Biochemist: How does a binder grip small nonpolar side chains on a helical surface while accommodating the charges around them? That is the problem on this Enterobacterales phage protein.

The target is: MGEIKTKRESRRLSSTLIDTGLELVAKRSEIEGVSKDTAKRHAAAIRGVVHALGGTRSRVIKPGSWVALYARSDSTSTVISNMKFAAVIFEWAGCQQYEDSKFYSDIAIAIRTALAVRG

The starting minibinder is: SRLKREAIAFIRSQIKGGSNDVAVEYLQVLAEDNPGSKTLRKVRKIADKIEKGDFSDEEKRELLREVLKILEEL

In silico complex, binder last:
């Protein structure tokens, strides 16, 4: 059996914003009493936009990245809807006492800024 | 093309009363997502110049108008 420390460190280094977002959806669902169906919709939204965005921590906090995402999408209304739900999750996470709360707040602000400049 | 039309429309809207910073970020991301485009490499150079330079808002808008001309080549 390999060291749990090594496996955990490798998993943390390979963690993505998708994994983080899904964890936040689950935490919000537990804390706020969100229905199972609503949580599934939020999880799908996280997977949809973060997978398509694909980027670094610095890229996801830039409104321009989110503009580029919805501007190139063949299913713009679906992408816009997913962005709105993702903003709800990260905005909520930014209000929690998490180590990365500012990062989550910055993501939410970037998404909402991109939605606001939509023409 | 759809990319060309949406890029031009968005940059025009930002020149009129939007955010120069959001426009610059958008152009940088557009170029990163299309690394084979010579046109977007030219656009990226101007976007980087706006970001790094100490330009007034009016000077930034003039540079973004040059970007509009280049985007027509897409």
């Amino acid at each position: 059996m390999g060291e749990i420390k090594t496996k955990r460190e490798s998993r943390r280094l390979s963690s993505t914003l998708i994994d983080t977002g899904l964890e936040l959806v689950a935490k919000r669902s537990e804390i706020e009493g969100v229905s199972k169906d609503t949580a599934k919709r939020h999880a799908a939204a996280i997977r949809g936009v973060v997978h398509a965005l694909g980027g670094t921590r610095s890229r996801v906090i830039k409104p321009g990245s989110w503009v580029a995402l919805y501007a190139r999408s063949d299913s713009t209304s679906t992408v816009i809807s997913n962005m709105k739900f993702a903003a709800v999750i990260f905005e909520w996470a930014g209000c929690q006492q998490y180590e990365d709360s500012k990062f989550y707040s910055d993501i939410a602000i970037a998404i909402r800024t991109a939605l606001a400049v939509r023409g | 093309s759809r990319l060309k039309r949406e890029a031009i429309a968005f940059i025009r809207s930002q020149i009129k009363g939007g955010s120069n910073d959001v426009a610059v970020e958008y152009l940088q991301v557009l170029a990163e997502d299309n690394p084979g485009s010579k046109t977007l490499r030219k656009v990226r150079k101007i976007a980087d110049k706006i970001e790094k330079g100490d330009f007034s808002d009016e000077e930034k808008r003039e540079l973004l108008r040059e970007v509009l001309k280049i985007l027509e080549e897409l």

Structural biologist: All structures and outcomes here are computed, with nothing measured. The binder's first helix sets R2 against target S73, D74 and T76, E6 against A71, and F10 against V67 and V117. Its second helix lays V22, E25, Y26 and V29 along target K62 to A68, while E32 and D33 pair with target arginines. Each trial alters the incumbent, the best binder so far.

Biochemist: If we introduce E6R and D33H, should we expect improvement?

Structural biologist: No, expect a decline. E6 packs against target A71, and D33 forms salt bridges with R59 and R72. The variant has no reliable pose. Removing acids and adding arginine plausibly suits this basic patch poorly.

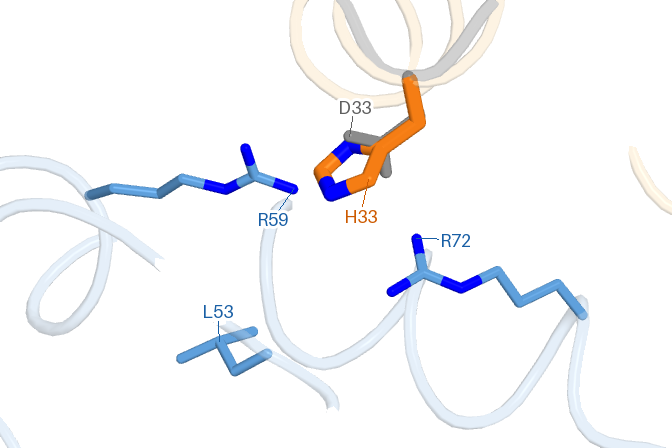
D33H overlaid on the earlier pose near target R59 and R72, with the old side chain gray, the new orange and target residues blue. In every panel, a dashed line is a polar contact in that particular model; the discussion ignores those that don't recur across predictions.

Biochemist: Is it correct that F10Y with V29I outperforms the incumbent?

Structural biologist: Incorrect; predicted performance is on par, so neither is kept. Y10 retains target V67 but loses V117, and I29 retains S65 while trading A68 for R59. Binder E6 gains R72 and V22 gains V117, perhaps compensating.

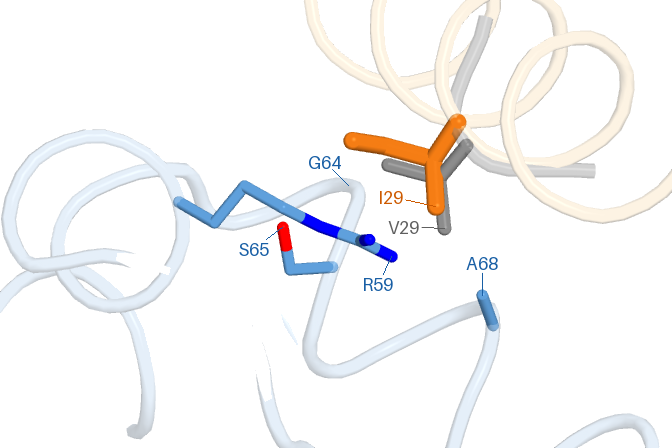
V29I with target R59, G64, S65 and A68.

Biochemist: R2Y, E6L, E25K and D33N: good idea or bad for binding?

Structural biologist: Bad idea; predicted binding drops, and the pose becomes uncertain. The substitutions remove the charges that pair with target D74, R59 and R72, and put lysine where E25 meets target K62. Electrostatics may be responsible, but no substitution is isolated.

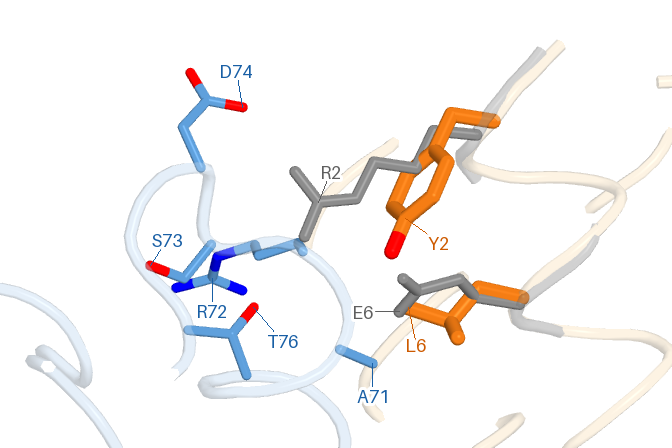
R2Y and E6L overlaid on the earlier pose near target A71 to D74 and T76.

Biochemist: Can you determine whether binding rises after E6L and F10M?

Structural biologist: It falls in the prediction, with no dependable placement. Both newcomers are hydrophobic, but flexible methionine may cover target V67 and V117 less well than a ring, and leucine beside A71 offers nearby R72 no charge.

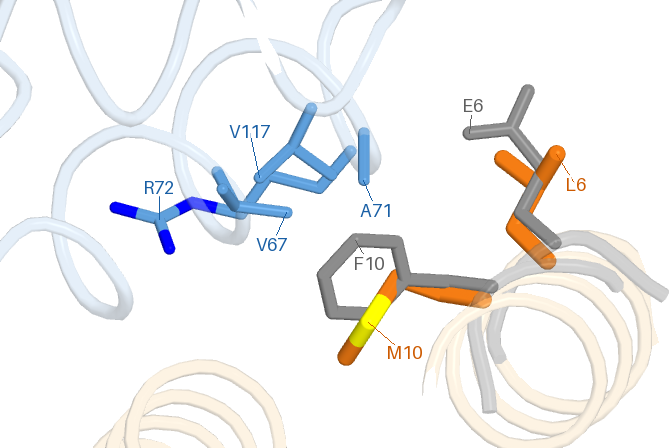
E6L and F10M with target V67, A71, R72 and V117.

Biochemist: What's the binding outcome of L30I and R65Q?

Structural biologist: A predicted improvement, giving a new incumbent. In the second helix, I30 grazes target A68, where leucine made no steady contact, and V22 gains target V117. Binder position 65, in the fourth helix, stays off the interface. Subtle repacking could explain the gain.

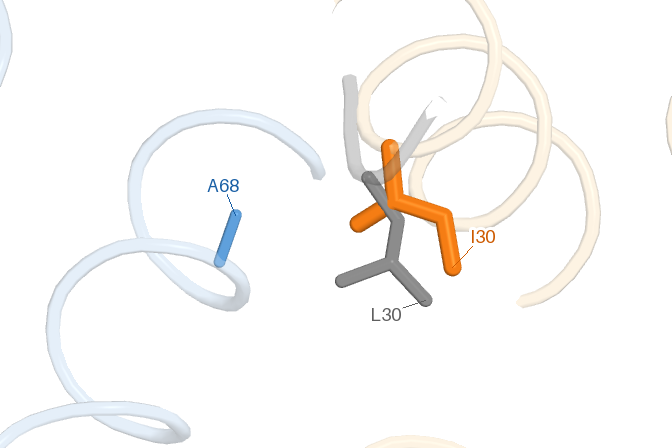
L30I with target A68.

Biochemist: With Y26V and V29L, should we expect improvement?

Structural biologist: No, expect a steep decline and no trustworthy pose. Y26 covers target V67 and A68, which valine probably cannot span. Leucine also adds bulk where V29 meets target S65.

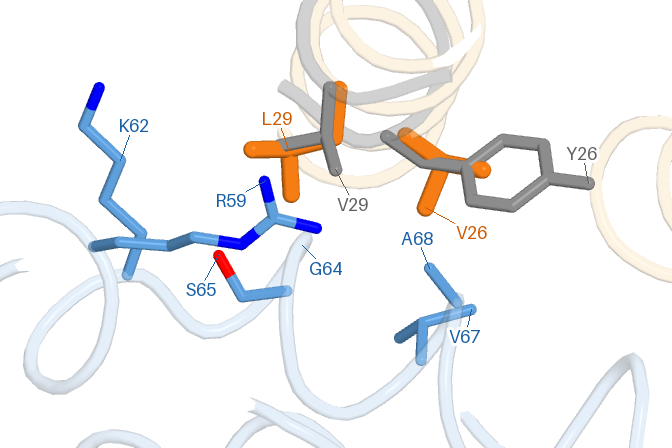
Y26V and V29L overlaid on the earlier pose near target S65, V67 and A68.

Biochemist: Does E6D with Y26V outperform the incumbent?

Structural biologist: No, it is predicted to underperform badly, again without a settled pose. Aspartate keeps the charge but shortens the side chain lying against target A71 and R72. Y26V recurs, which makes losing the ring over V67 and A68 a likely cause, though unproven.

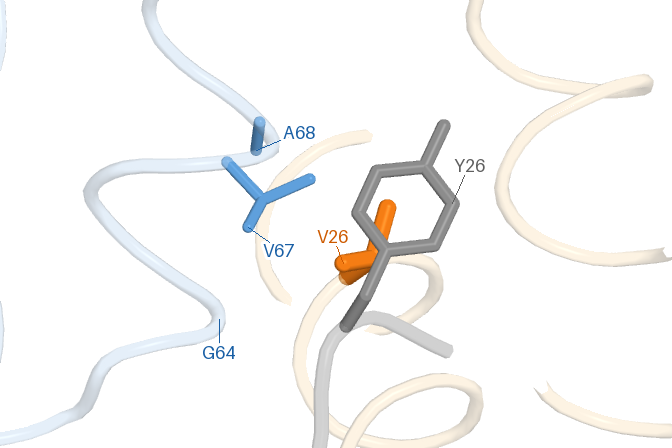
Y26V with target G64, V67 and A68.

Biochemist: R2D with Q14E: good idea or bad?

Structural biologist: Bad idea; predicted binding drops sharply and the pose is unresolved. Aspartate replaces the partner of target D74 with a like charge. Q14, in the first helix, hydrogen-bonds to the backbone of target V117, and glutamate lacks its amide donor. Either could matter.

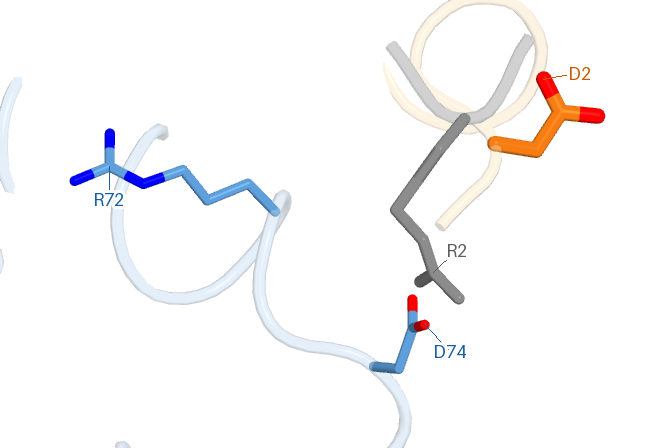
R2D with target R72 and D74.

Biochemist: Does binding rise after E25S and G36K?

Structural biologist: Yes, it rises greatly in the model, and both are carried forward. S25 gives up glutamate's packing against target K62 but preserves the hydrogen bond to the G64 backbone, and binder V29 gains G64. A small residue may let the helices nestle closer. Binder K36, in a loop, has no steady contact but could contribute indirectly.

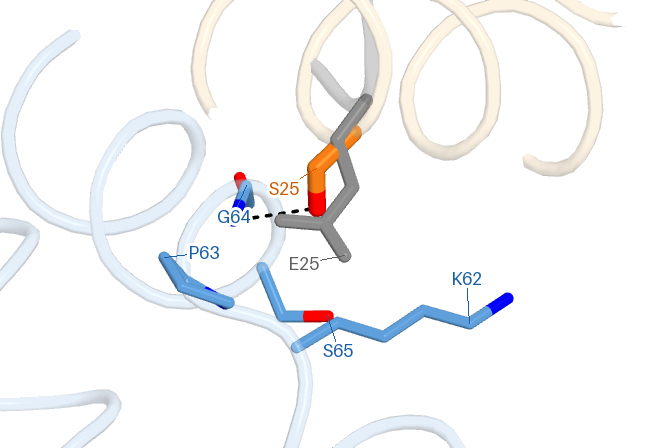
E25S with target K62, P63, G64 and S65.

Biochemist: What's the outcome of Q14F and D33G?

Structural biologist: A large predicted reduction, with no convincing pose. Q14 only brushes target V117 in this incumbent, and phenylalanine may fit poorly there. Glycine removes the salt bridge to target R59 and tends to weaken helices.

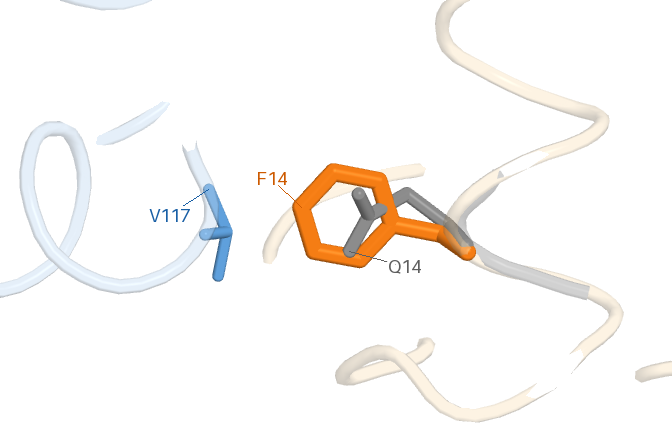
Q14F overlaid on the earlier pose near target V117.

Biochemist: If we introduce Q28E and I70L, should the binder improve?

Structural biologist: Yes, improvement is expected, and this becomes the incumbent. These positions, in the binder's second and fourth helices, make no steady target contact before or after. Binder R2 gains a hydrogen bond to the backbone of target R72, but the contacts explain little.

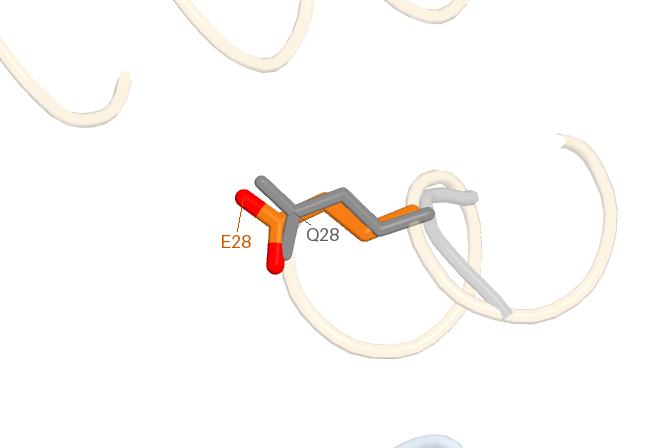
Q28E, with no target residue close enough to draw.

Biochemist: Is it correct that S19T with V22I beats the incumbent?

Structural biologist: Incorrect; it is predicted to fare far worse. Loop residue 19 skims target V117 either way. I22 keeps P63 and V117 and adds T113, but binder Q14 loses its hydrogen bond to the V117 backbone. Extra bulk may nudge the partners out of register.

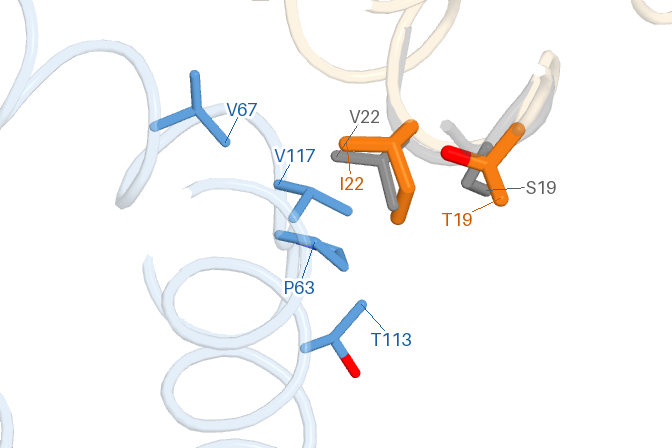
V22I and S19T with target P63, V67, T113 and V117.

Biochemist: R2N, S37N, R44K and K45R: good idea or bad?

Structural biologist: Good idea; predicted affinity rises, and all are kept. N2 surrenders arginine's salt bridge to target D74 and its hydrogen bond to the R72 backbone. Binder loop position 37 and third-helix positions 44 and 45 remain without steady contacts. The gain is unexplained, but R2 appears dispensable here.

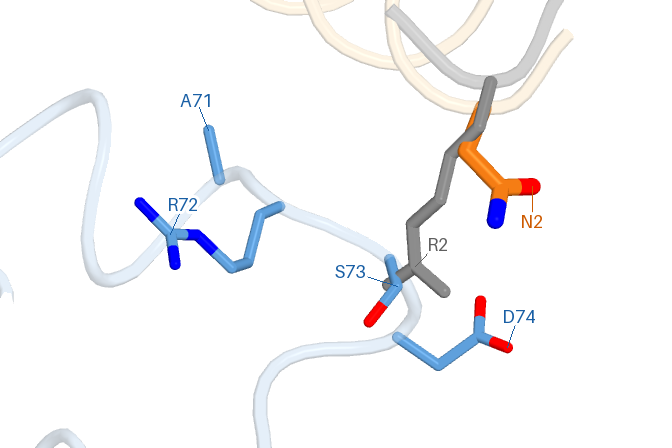
R2N with target A71, R72, S73 and D74.

Biochemist: Can you determine whether binding rises after Y26T and V29Y?

Structural biologist: It falls steeply in the model, leaving the pose in doubt. Threonine, like valine, probably covers too little of target V67 and A68. Tyrosine at 29 may crowd G64 and S65, where valine fits.

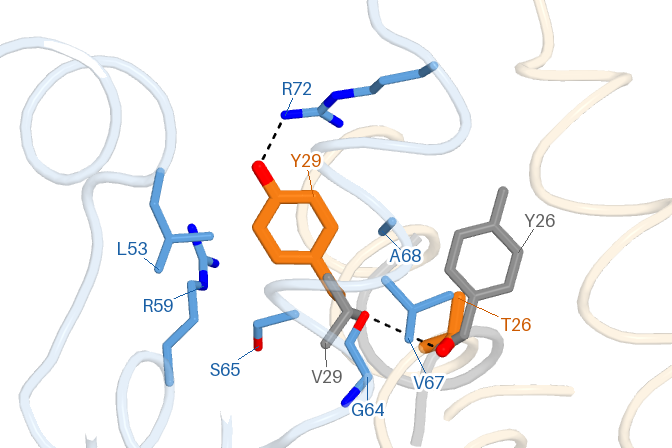
Y26T and V29Y with target G64, S65, V67 and A68.

Biochemist: What's the outcome of R5A and F10W?

Structural biologist: A large predicted reduction, without a reliable pose. R5, in the first helix, has no steady target contact, so I suspect tryptophan is too large for F10's place on target V67 and V117. Losing R5 could also affect the binder's fold.

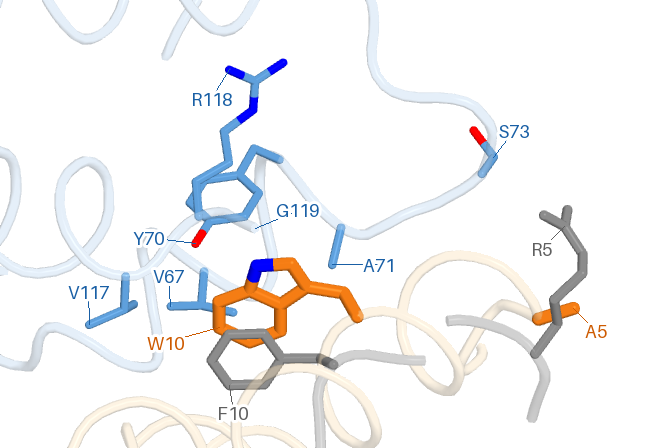
R5A and F10W overlaid on the earlier pose near target V67, Y70, A71 and V117.

Biochemist: With E6Q and G17K, should we expect improvement?

Structural biologist: No, expect a decline. Q6 still packs against target A71 and R72 and adds a hydrogen bond to the A71 backbone. In the binder's loop, K17 bonds to the V117 backbone, where glycine had no steady contact. Losing the negative charge or glycine's flexibility may outweigh these additions.

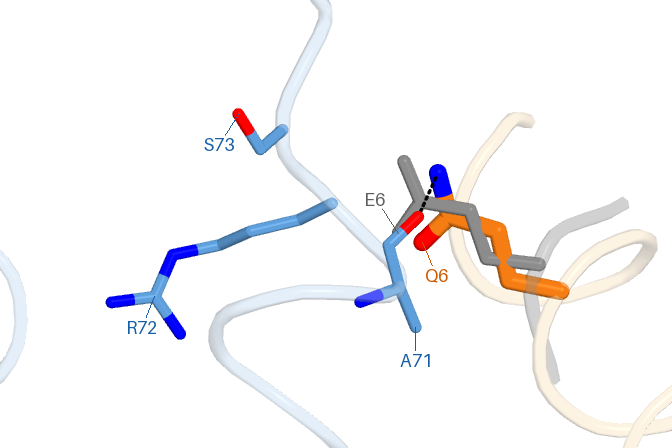
E6Q with target A71, R72 and S73.

Biochemist: Does E6M with S25I outperform the incumbent?

Structural biologist: No, it is predicted to underperform heavily, with no secure pose. Methionine removes the acid beside target A71 and R72. Isoleucine puts branched bulk against G64 and has no hydroxyl to hydrogen-bond there.

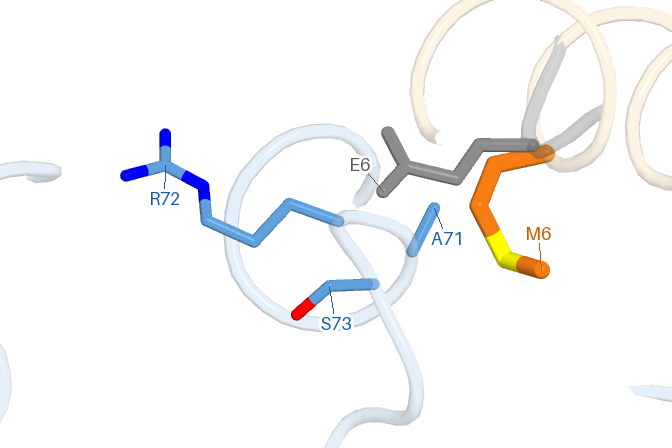
E6M overlaid on the earlier pose near target A71, R72 and S73.

Biochemist: Which design comes out best?

Structural biologist: The one carrying R2N, E25S, Q28E, L30I, G36K, S37N, R44K, K45R, R65Q and I70L. It is predicted to bind far better than the start, with a confidently modelled interface.

Its sequence is: SNLKREAIAFIRSQIKGGSNDVAVSYLEVIAEDNPKNKTLRKVKRIADKIEKGDFSDEEKRELLQEVLKLLEEL

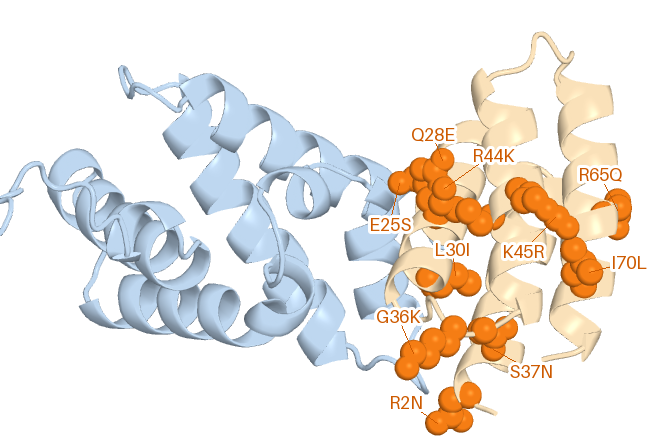
The final complex, with the target pale blue, the binder pale orange and side chains differing from the start as orange spheres.

Biochemist: What does this target want from a binder?

Structural biologist: The predictions favor aromatic rings over its nonpolar patch: F10 on target V67 and V117, and Y26 on V67 and A68. Around them they favor compact side chains: V22 on target P63 and V117, V29 on G64 and S65, and S25 hydrogen-bonding to the G64 backbone. Binder Q14 supplies an amide for the V117 backbone. Acids suit the basic rim, with E6 against target A71 and R72, E32 pairing with R59 and K62, and D33 with R59.

Substitutions always come in groups, so individual preferences remain inferences. Still, the predictions argue against shrinking Y26, stripping the acids from 6 and 33, putting tryptophan at 10, or crowding 22, 25 and 29, even when a change promises extra contacts.